The target is a polysaccharide pyruvyl transferase family protein from Mycobacteriaceae.

Target sequence: MNLGFGDDLWGHDPKRLADEVAGAVKQLASHGYRFVGILMNPADRRWTETALRDVPHAPIVLPPDPGAAAQELARCSSAIVTRLHASVLASLSDTPVVSLEYQPKCRDFALAIDDEPALIRTNQVRGGAVADRVLDTIANASNIRARKRTAVARLKTRLGVEYADLARELGLAS

Starting antibody Fv, numbered sequentially along each chain: VH: QVQLVESGGGLVKPGGSLRLSCAASGFTFGNYNMTWIRQAPGQGLEWVSYIAYNGAYTYYADSVKGRFTISRDNAKNSLFLQMNSLRVEDTAVYYCARFPAITGLDVWGQGTTVTVSS VL: DIQMTQSPSSLSASVGDRVTITCRASQSIDDYLNWYQQKPGKAPKLLIYAADKLQSGVPSRFSGSGSGTDFTLTISSLQPEDFATYYCQQDLGYPIVTFGQGTRLEIK

All structures and binding changes here are computed predictions, not measurements.

## Variant 1

In the starting design, the first baseline, heavy-chain Ala52 grazes target Val61, and light-chain Tyr32 rests against target Arg45 and Arg46. Do heavy-chain A52I and light-chain Y32E weaken predicted binding?

Yes, greatly, and no reliable pose emerges. Glutamate complements arginine's charge but may be a poor substitute for a broad ring.

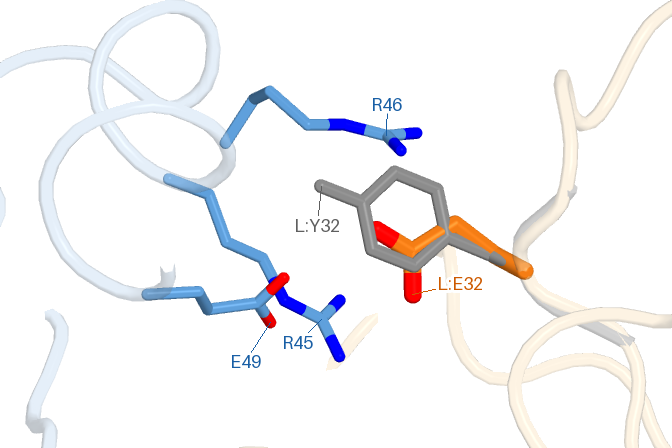
Light-chain Y32E overlaid on the baseline pose near target Arg45, Arg46 and Glu49, with the old side chain gray, the new orange and target residues blue. In every panel, a dashed line is a polar contact in that particular model; some don't hold up in repeat predictions, and the text doesn't count them.

## Variant 2

Heavy-chain Tyr32 packs against and hydrogen-bonds to target His57, while heavy-chain Asn33 hydrogen-bonds to target Ile60's backbone. What is the net effect of heavy-chain Y32G and N33M?

A large predicted loss in binding, with no dependable pose. Neither new residue can keep those hydrogen bonds, which may explain it.

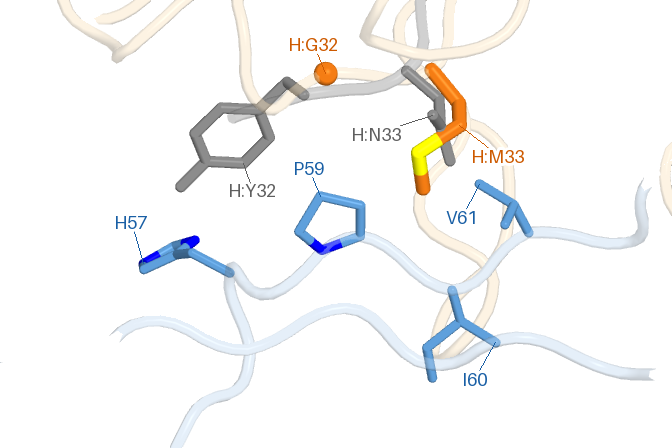
Heavy-chain Y32G and N33M near target His57 and Ile60.

## Variant 3

Heavy-chain Ile102 lies against target Glu49, and light-chain Leu92 brushes target Arg45. Are heavy-chain I102R and light-chain L92I bad news for binding?

No, predicted binding rises, and both edits enter the baseline. Arg102 packs against target Glu49, Pro56 and Ile60 and hydrogen-bonds to the target backbone at Leu52, Val55, Pro56 and Ala58. Ile92 grazes target Pro42, and heavy-chain Tyr32 loses its packing against target His57. Arginine's reach and multiple donors probably suit these backbone carbonyls, though the edits are not tested separately.

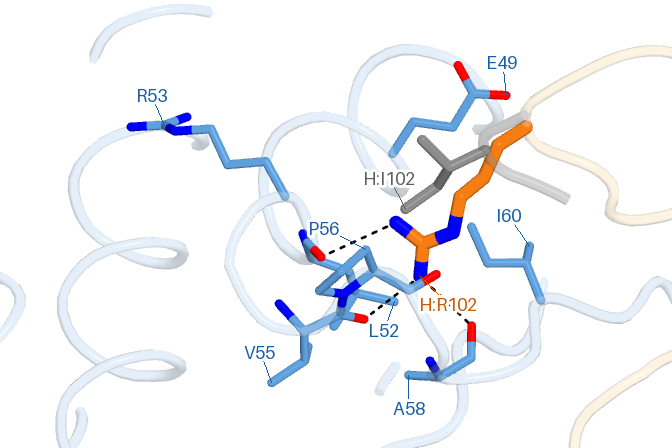
Heavy-chain I102R near target Glu49, Leu52, Val55, Pro56 and Ala58.

## Variant 4

Heavy-chain Ala101 sits against target Ile60, and light-chain Ala50 skims target Arg46. Does the variant with heavy-chain A101Y and light-chain A50V gain or lose affinity?

It loses much of its predicted affinity and cannot be placed reliably. The larger side chains may not fit.

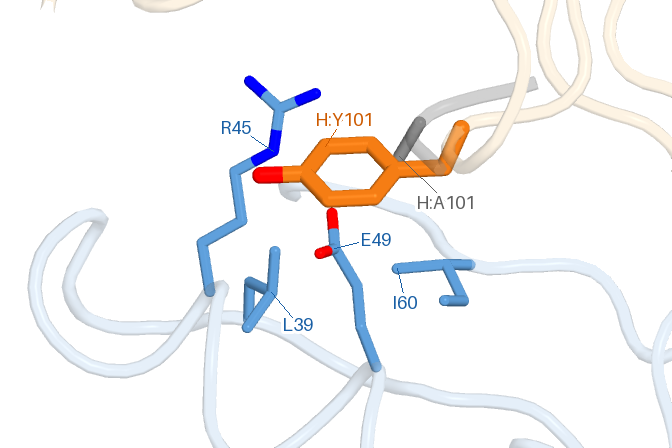
Heavy-chain A101Y near target Arg45, Glu49 and Ile60.

## Variant 5

Heavy-chain Tyr53 packs against target Val36, Pro59, Val61 and Glu72, hydrogen-bonding to the last. Heavy-chain Tyr57 covers target Val61, Pro63, Pro64 and Ala68, and light-chain Tyr32 meets target Arg45 and Arg46. How do heavy-chain Y53D and Y57N with light-chain Y32L affect the bound state?

The modelled complex is strongly destabilised, and its geometry is uncertain. Removing three rings probably sacrifices too much packing.

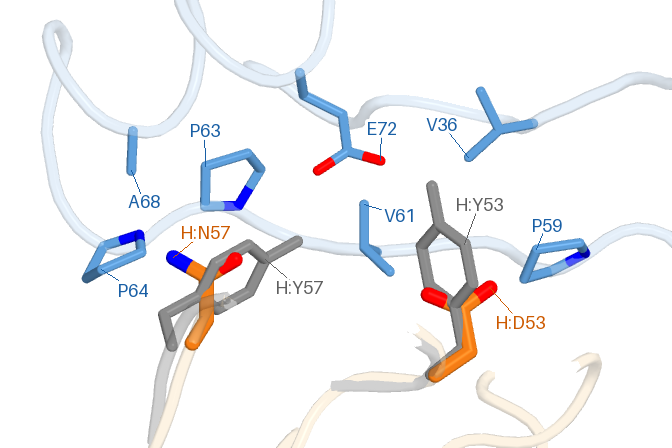
Heavy-chain Y53D and Y57N overlaid on the baseline pose near target Val61, Pro63 and Glu72.

## Variant 6

Heavy-chain Tyr53 hydrogen-bonds to target Glu72, and heavy-chain Arg102 to the target backbone. Do heavy-chain Y53F and R102V raise, lower or preserve binding?

They sharply lower predicted binding, leaving no trustworthy pose. Both side chains lose their hydrogen-bonding groups, and either loss could matter.

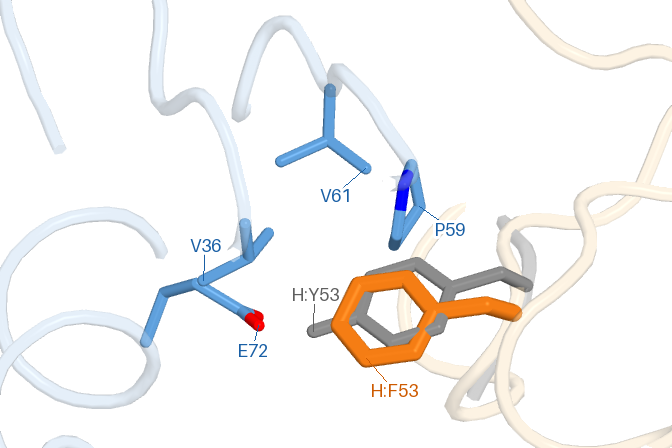
Heavy-chain Y53F near target Val36, Pro59, Val61 and Glu72.

## Variant 7

Heavy-chain Asn31 lightly contacts target Arg34, His57 and Pro59, while heavy-chain Arg102 engages the backbone around target Pro56. Do heavy-chain N31S and R102W weaken binding?

Yes, predicted binding falls. Ser31 grazes target His57 and Pro59, and Trp102 packs only against target Glu49. Light-chain Tyr32 gains a hydrogen bond to target Arg46's backbone, apparently too little to replace Arg102's network.

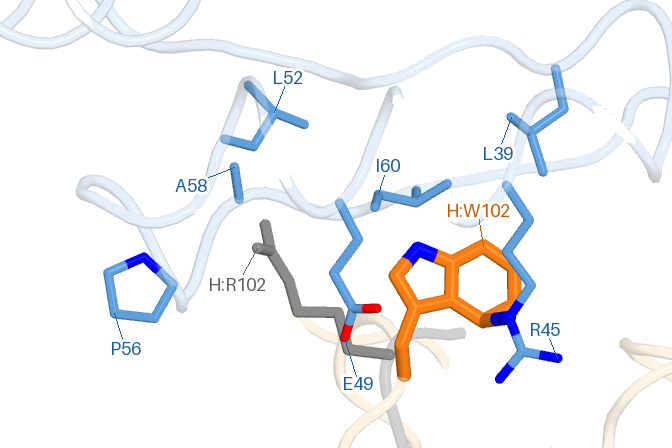
Heavy-chain R102W near target Glu49, Pro56 and Ile60.

## Variant 8

Heavy-chain Asn33 hydrogen-bonds to target Ile60's backbone, and light-chain Ile92 just reaches target Pro42. What is the net effect of heavy-chain N33Y and light-chain I92L?

A large loss in computed binding, without a reliable pose. Leu92 restores the starting residue, while tyrosine may be too bulky for asparagine's place.

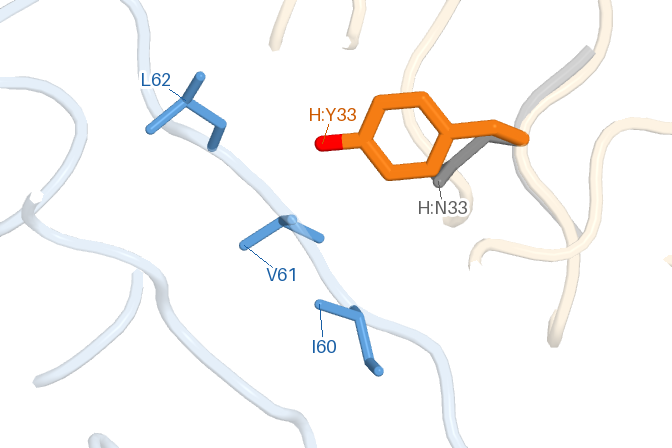
Heavy-chain N33Y near target Ile60, Val61 and Leu62.

## Variant 9

Heavy-chain Tyr57 covers target Val61, Pro63, Pro64 and Ala68, and heavy-chain Arg102 bonds to the target backbone. Are heavy-chain Y57W and R102T bad news?

Yes, predicted binding suffers. Trp57 trades target Ala68 for Glu72, and Thr102 keeps only target Glu49. Threonine is probably too short to make arginine's backbone bonds.

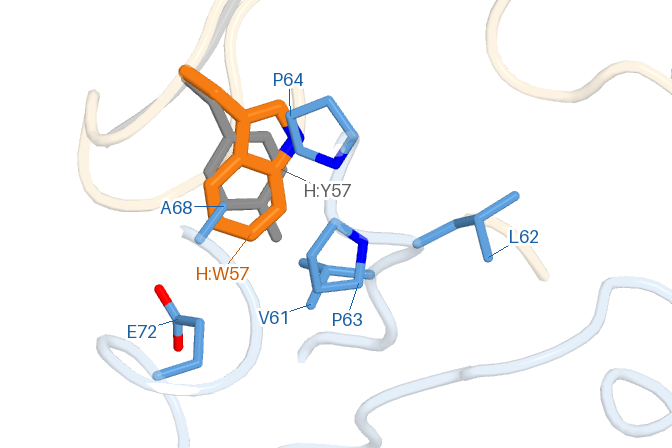
Heavy-chain Y57W near target Val61, Pro63, Pro64 and Glu72.

## Variant 10

Heavy-chain Asn31 skims target Arg34, His57 and Pro59, and light-chain Tyr32 lies against target Arg45 and Arg46. Is affinity gained or lost with heavy-chain N31S and light-chain Y32L?

Predicted affinity drops steeply. Ser31 still brushes target His57 and Pro59, but Leu32 only grazes target Arg45. This suggests that the arginines favor a flat aromatic face.

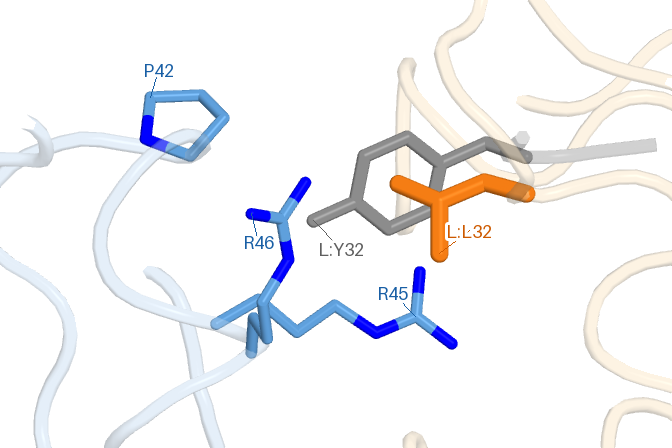
Light-chain Y32L near target Pro42, Arg45 and Arg46.

## Variant 11

Heavy-chain Tyr57 rests on target Val61, Pro63, Pro64 and Ala68, while heavy-chain Phe99 has no consistent target contact. How do heavy-chain Y57F and F99Y affect the bound state?

It is predicted to be stabilised, and both edits join the baseline. Phe57 covers target Val61, Leu62, Pro63 and Pro64, while Tyr99 makes no lasting contact. This nonpolar patch may prefer a ring without a hydroxyl, although Tyr99 could contribute indirectly.

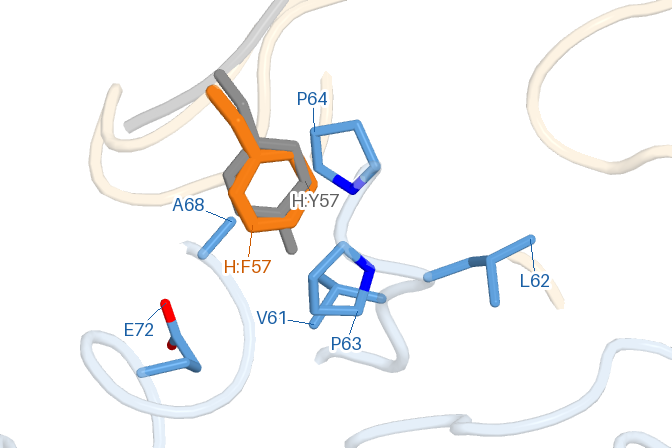
Heavy-chain Y57F near target Val61, Leu62, Pro63 and Pro64.

## Variant 12

Heavy-chain Tyr32 hydrogen-bonds to target His57, heavy-chain Tyr50 grazes target Val61, and light-chain Asp31 forms a salt bridge with target Arg46. Do heavy-chain Y32L and Y50R with light-chain D31Q raise, lower or preserve binding?

They greatly lower predicted binding, and the pose is unresolved. Removing an acid and adding a positive charge may suit this arginine-bearing surface poorly.

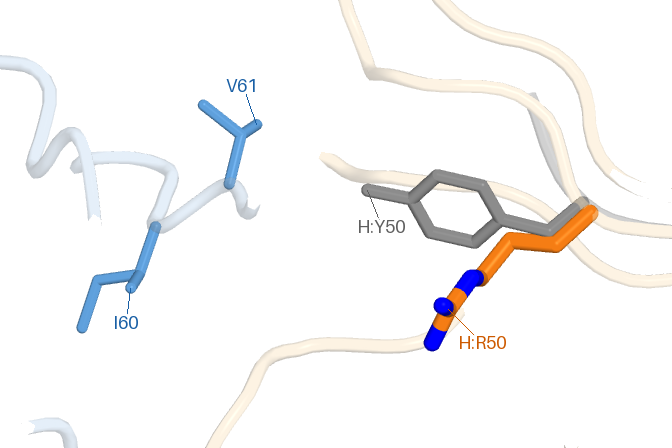
Heavy-chain Y50R overlaid on the baseline pose near target Ile60 and Val61.

## Variant 13

Heavy-chain Ala52 brushes target Val61, heavy-chain Tyr53 contacts target Val36, Pro59, Val61 and Glu72, and light-chain Tyr32 meets target Arg45 and Arg46. Do heavy-chain A52N and Y53G with light-chain Y32I weaken binding?

Yes, predicted binding is far weaker, with no convincing placement. Losing rings from two separate patches is a plausible cause.

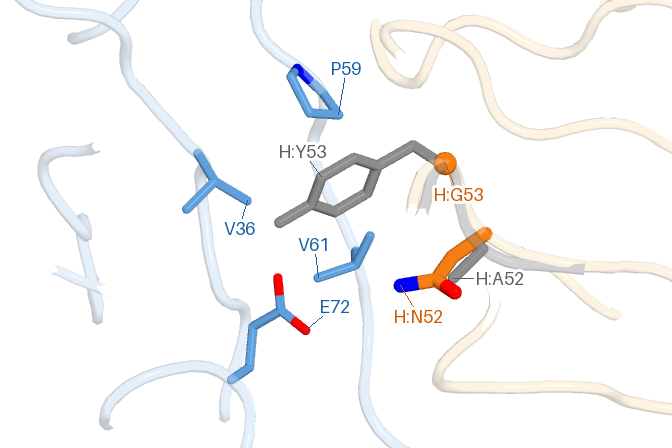
Heavy-chain A52N and Y53G overlaid on the baseline pose near target Pro59, Val61 and Glu72.

## Variant 14

Heavy-chain Asn33 and Tyr59 hydrogen-bond to the target backbone at Ile60 and Leu62, respectively, and Tyr59 also leans on target Pro64. What is the net effect of heavy-chain N33D and Y59L?

A large predicted loss in binding. Asp33 merely grazes target Ile60 and Val61, Leu59 skims target Pro64, and heavy-chain Arg102 loses its bond to target Pro56. The target backbone may need hydrogen-bond donors, which neither new side chain offers.

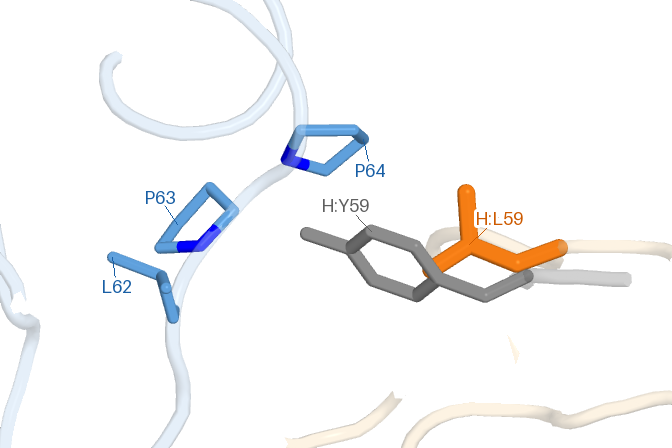
Heavy-chain Y59L near target Leu62, Pro63 and Pro64.

## Variant 15

Heavy-chain Tyr59 engages target Leu62 and Pro64, and light-chain Tyr94 packs against target Arg45. Are heavy-chain Y59K and light-chain Y94R bad news?

Yes, modelled binding suffers badly. Lys59 finds no stable contact, and Arg94 sits close to target Arg45, probably adding repulsion to the lost packing.

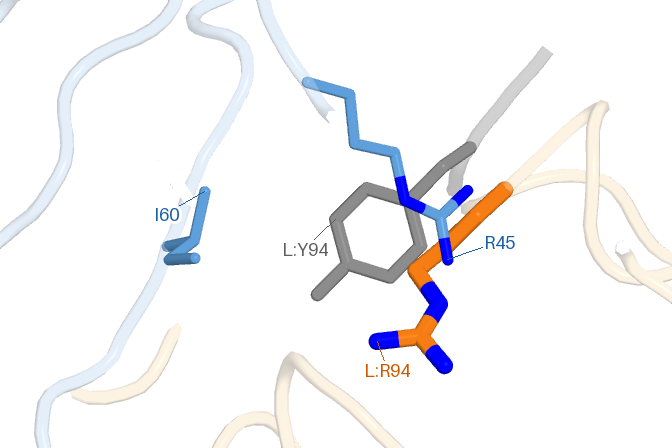
Light-chain Y94R near target Arg45 and Ile60.

## Variant 16

Heavy-chain Asn33 and Tyr59 bond to the target backbone at Ile60 and Leu62, while heavy-chain Tyr50 brushes target Val61. Is affinity gained or lost with heavy-chain N33I, Y50W and Y59D?

Much predicted affinity is lost, and no clear pose results. Giving up both backbone hydrogen bonds may be responsible.

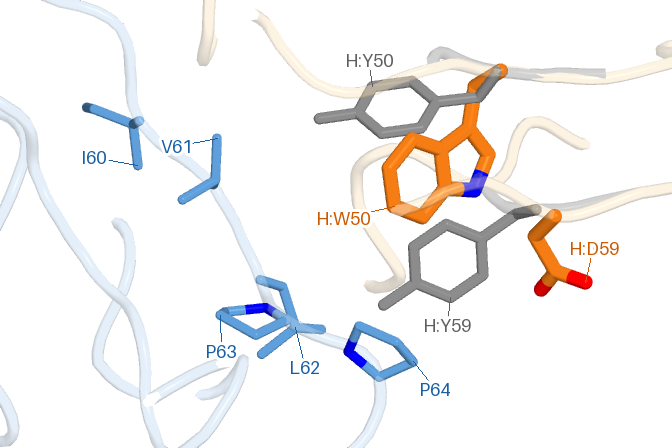
Heavy-chain Y50W and Y59D overlaid on the baseline pose near target Val61, Leu62 and Pro64.

## Variant 17

Heavy-chain Tyr32 hydrogen-bonds to target His57, heavy-chain Ala56 grazes target Glu72, and light-chain Val97 has no persistent target contact. How do heavy-chain Y32T and A56G with light-chain V97T affect the bound state?

The modelled complex is stabilised, and all three edits are kept. Neither threonine steadily contacts the target, Gly56 brushes target Gln71, and heavy-chain Phe57 gains packing against target Ala68. Glycine may let the neighbouring ring settle, but the contacts do not clearly explain the gain.

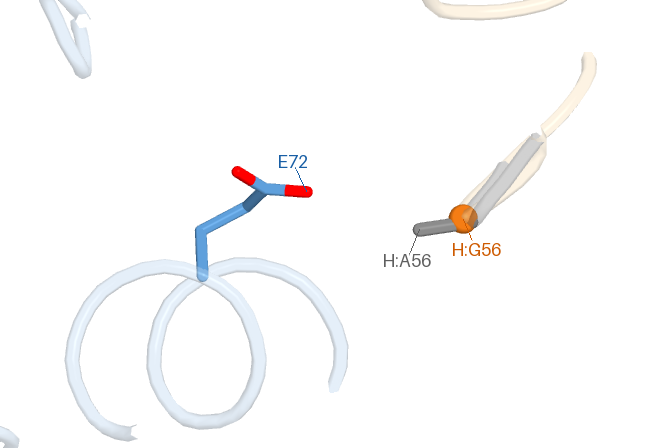
Heavy-chain A56G near target Glu72.

## What the predictions favor

Variant 17 is the best design, with far better predicted binding than the start. It carries heavy-chain Y32T, A56G, Y57F, F99Y and I102R, plus light-chain L92I and V97T.

Its sequence: VH: QVQLVESGGGLVKPGGSLRLSCAASGFTFGNTNMTWIRQAPGQGLEWVSYIAYNGGFTYYADSVKGRFTISRDNAKNSLFLQMNSLRVEDTAVYYCARYPARTGLDVWGQGTTVTVSS VL: DIQMTQSPSSLSASVGDRVTITCRASQSIDDYLNWYQQKPGKAPKLLIYAADKLQSGVPSRFSGSGSGTDFTLTISSLQPEDFATYYCQQDIGYPITTFGQGTRLEIK

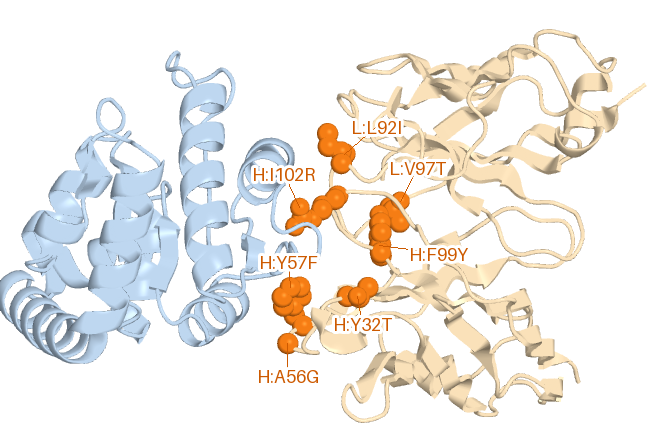
The final complex, with the target pale blue, the binder pale orange and side chains that differ from the start as orange spheres.

Because edits always come in groups, preferences at single positions are inferred. The predictions favor hydrogen bonds to the target's backbone from a long, multi-donor heavy-chain Arg102, a compact heavy-chain Asn33 and the hydroxyl of heavy-chain Tyr59. They also favor rings on the target's valine- and proline-rich patch: heavy-chain Phe57 and Tyr53, the latter joining heavy-chain Asn54 in bonding to target Glu72. Around target Arg45 and Arg46, they favor light-chain Tyr32 and Tyr94 for packing and light-chain Asp31 and Asp91 for salt bridges.

The bond to target His57 appears dispensable. The predictions argue against removing the rings from those two patches, replacing the backbone-bonding side chains, enlarging heavy-chain Ala101, or placing positive charge beside target Arg45.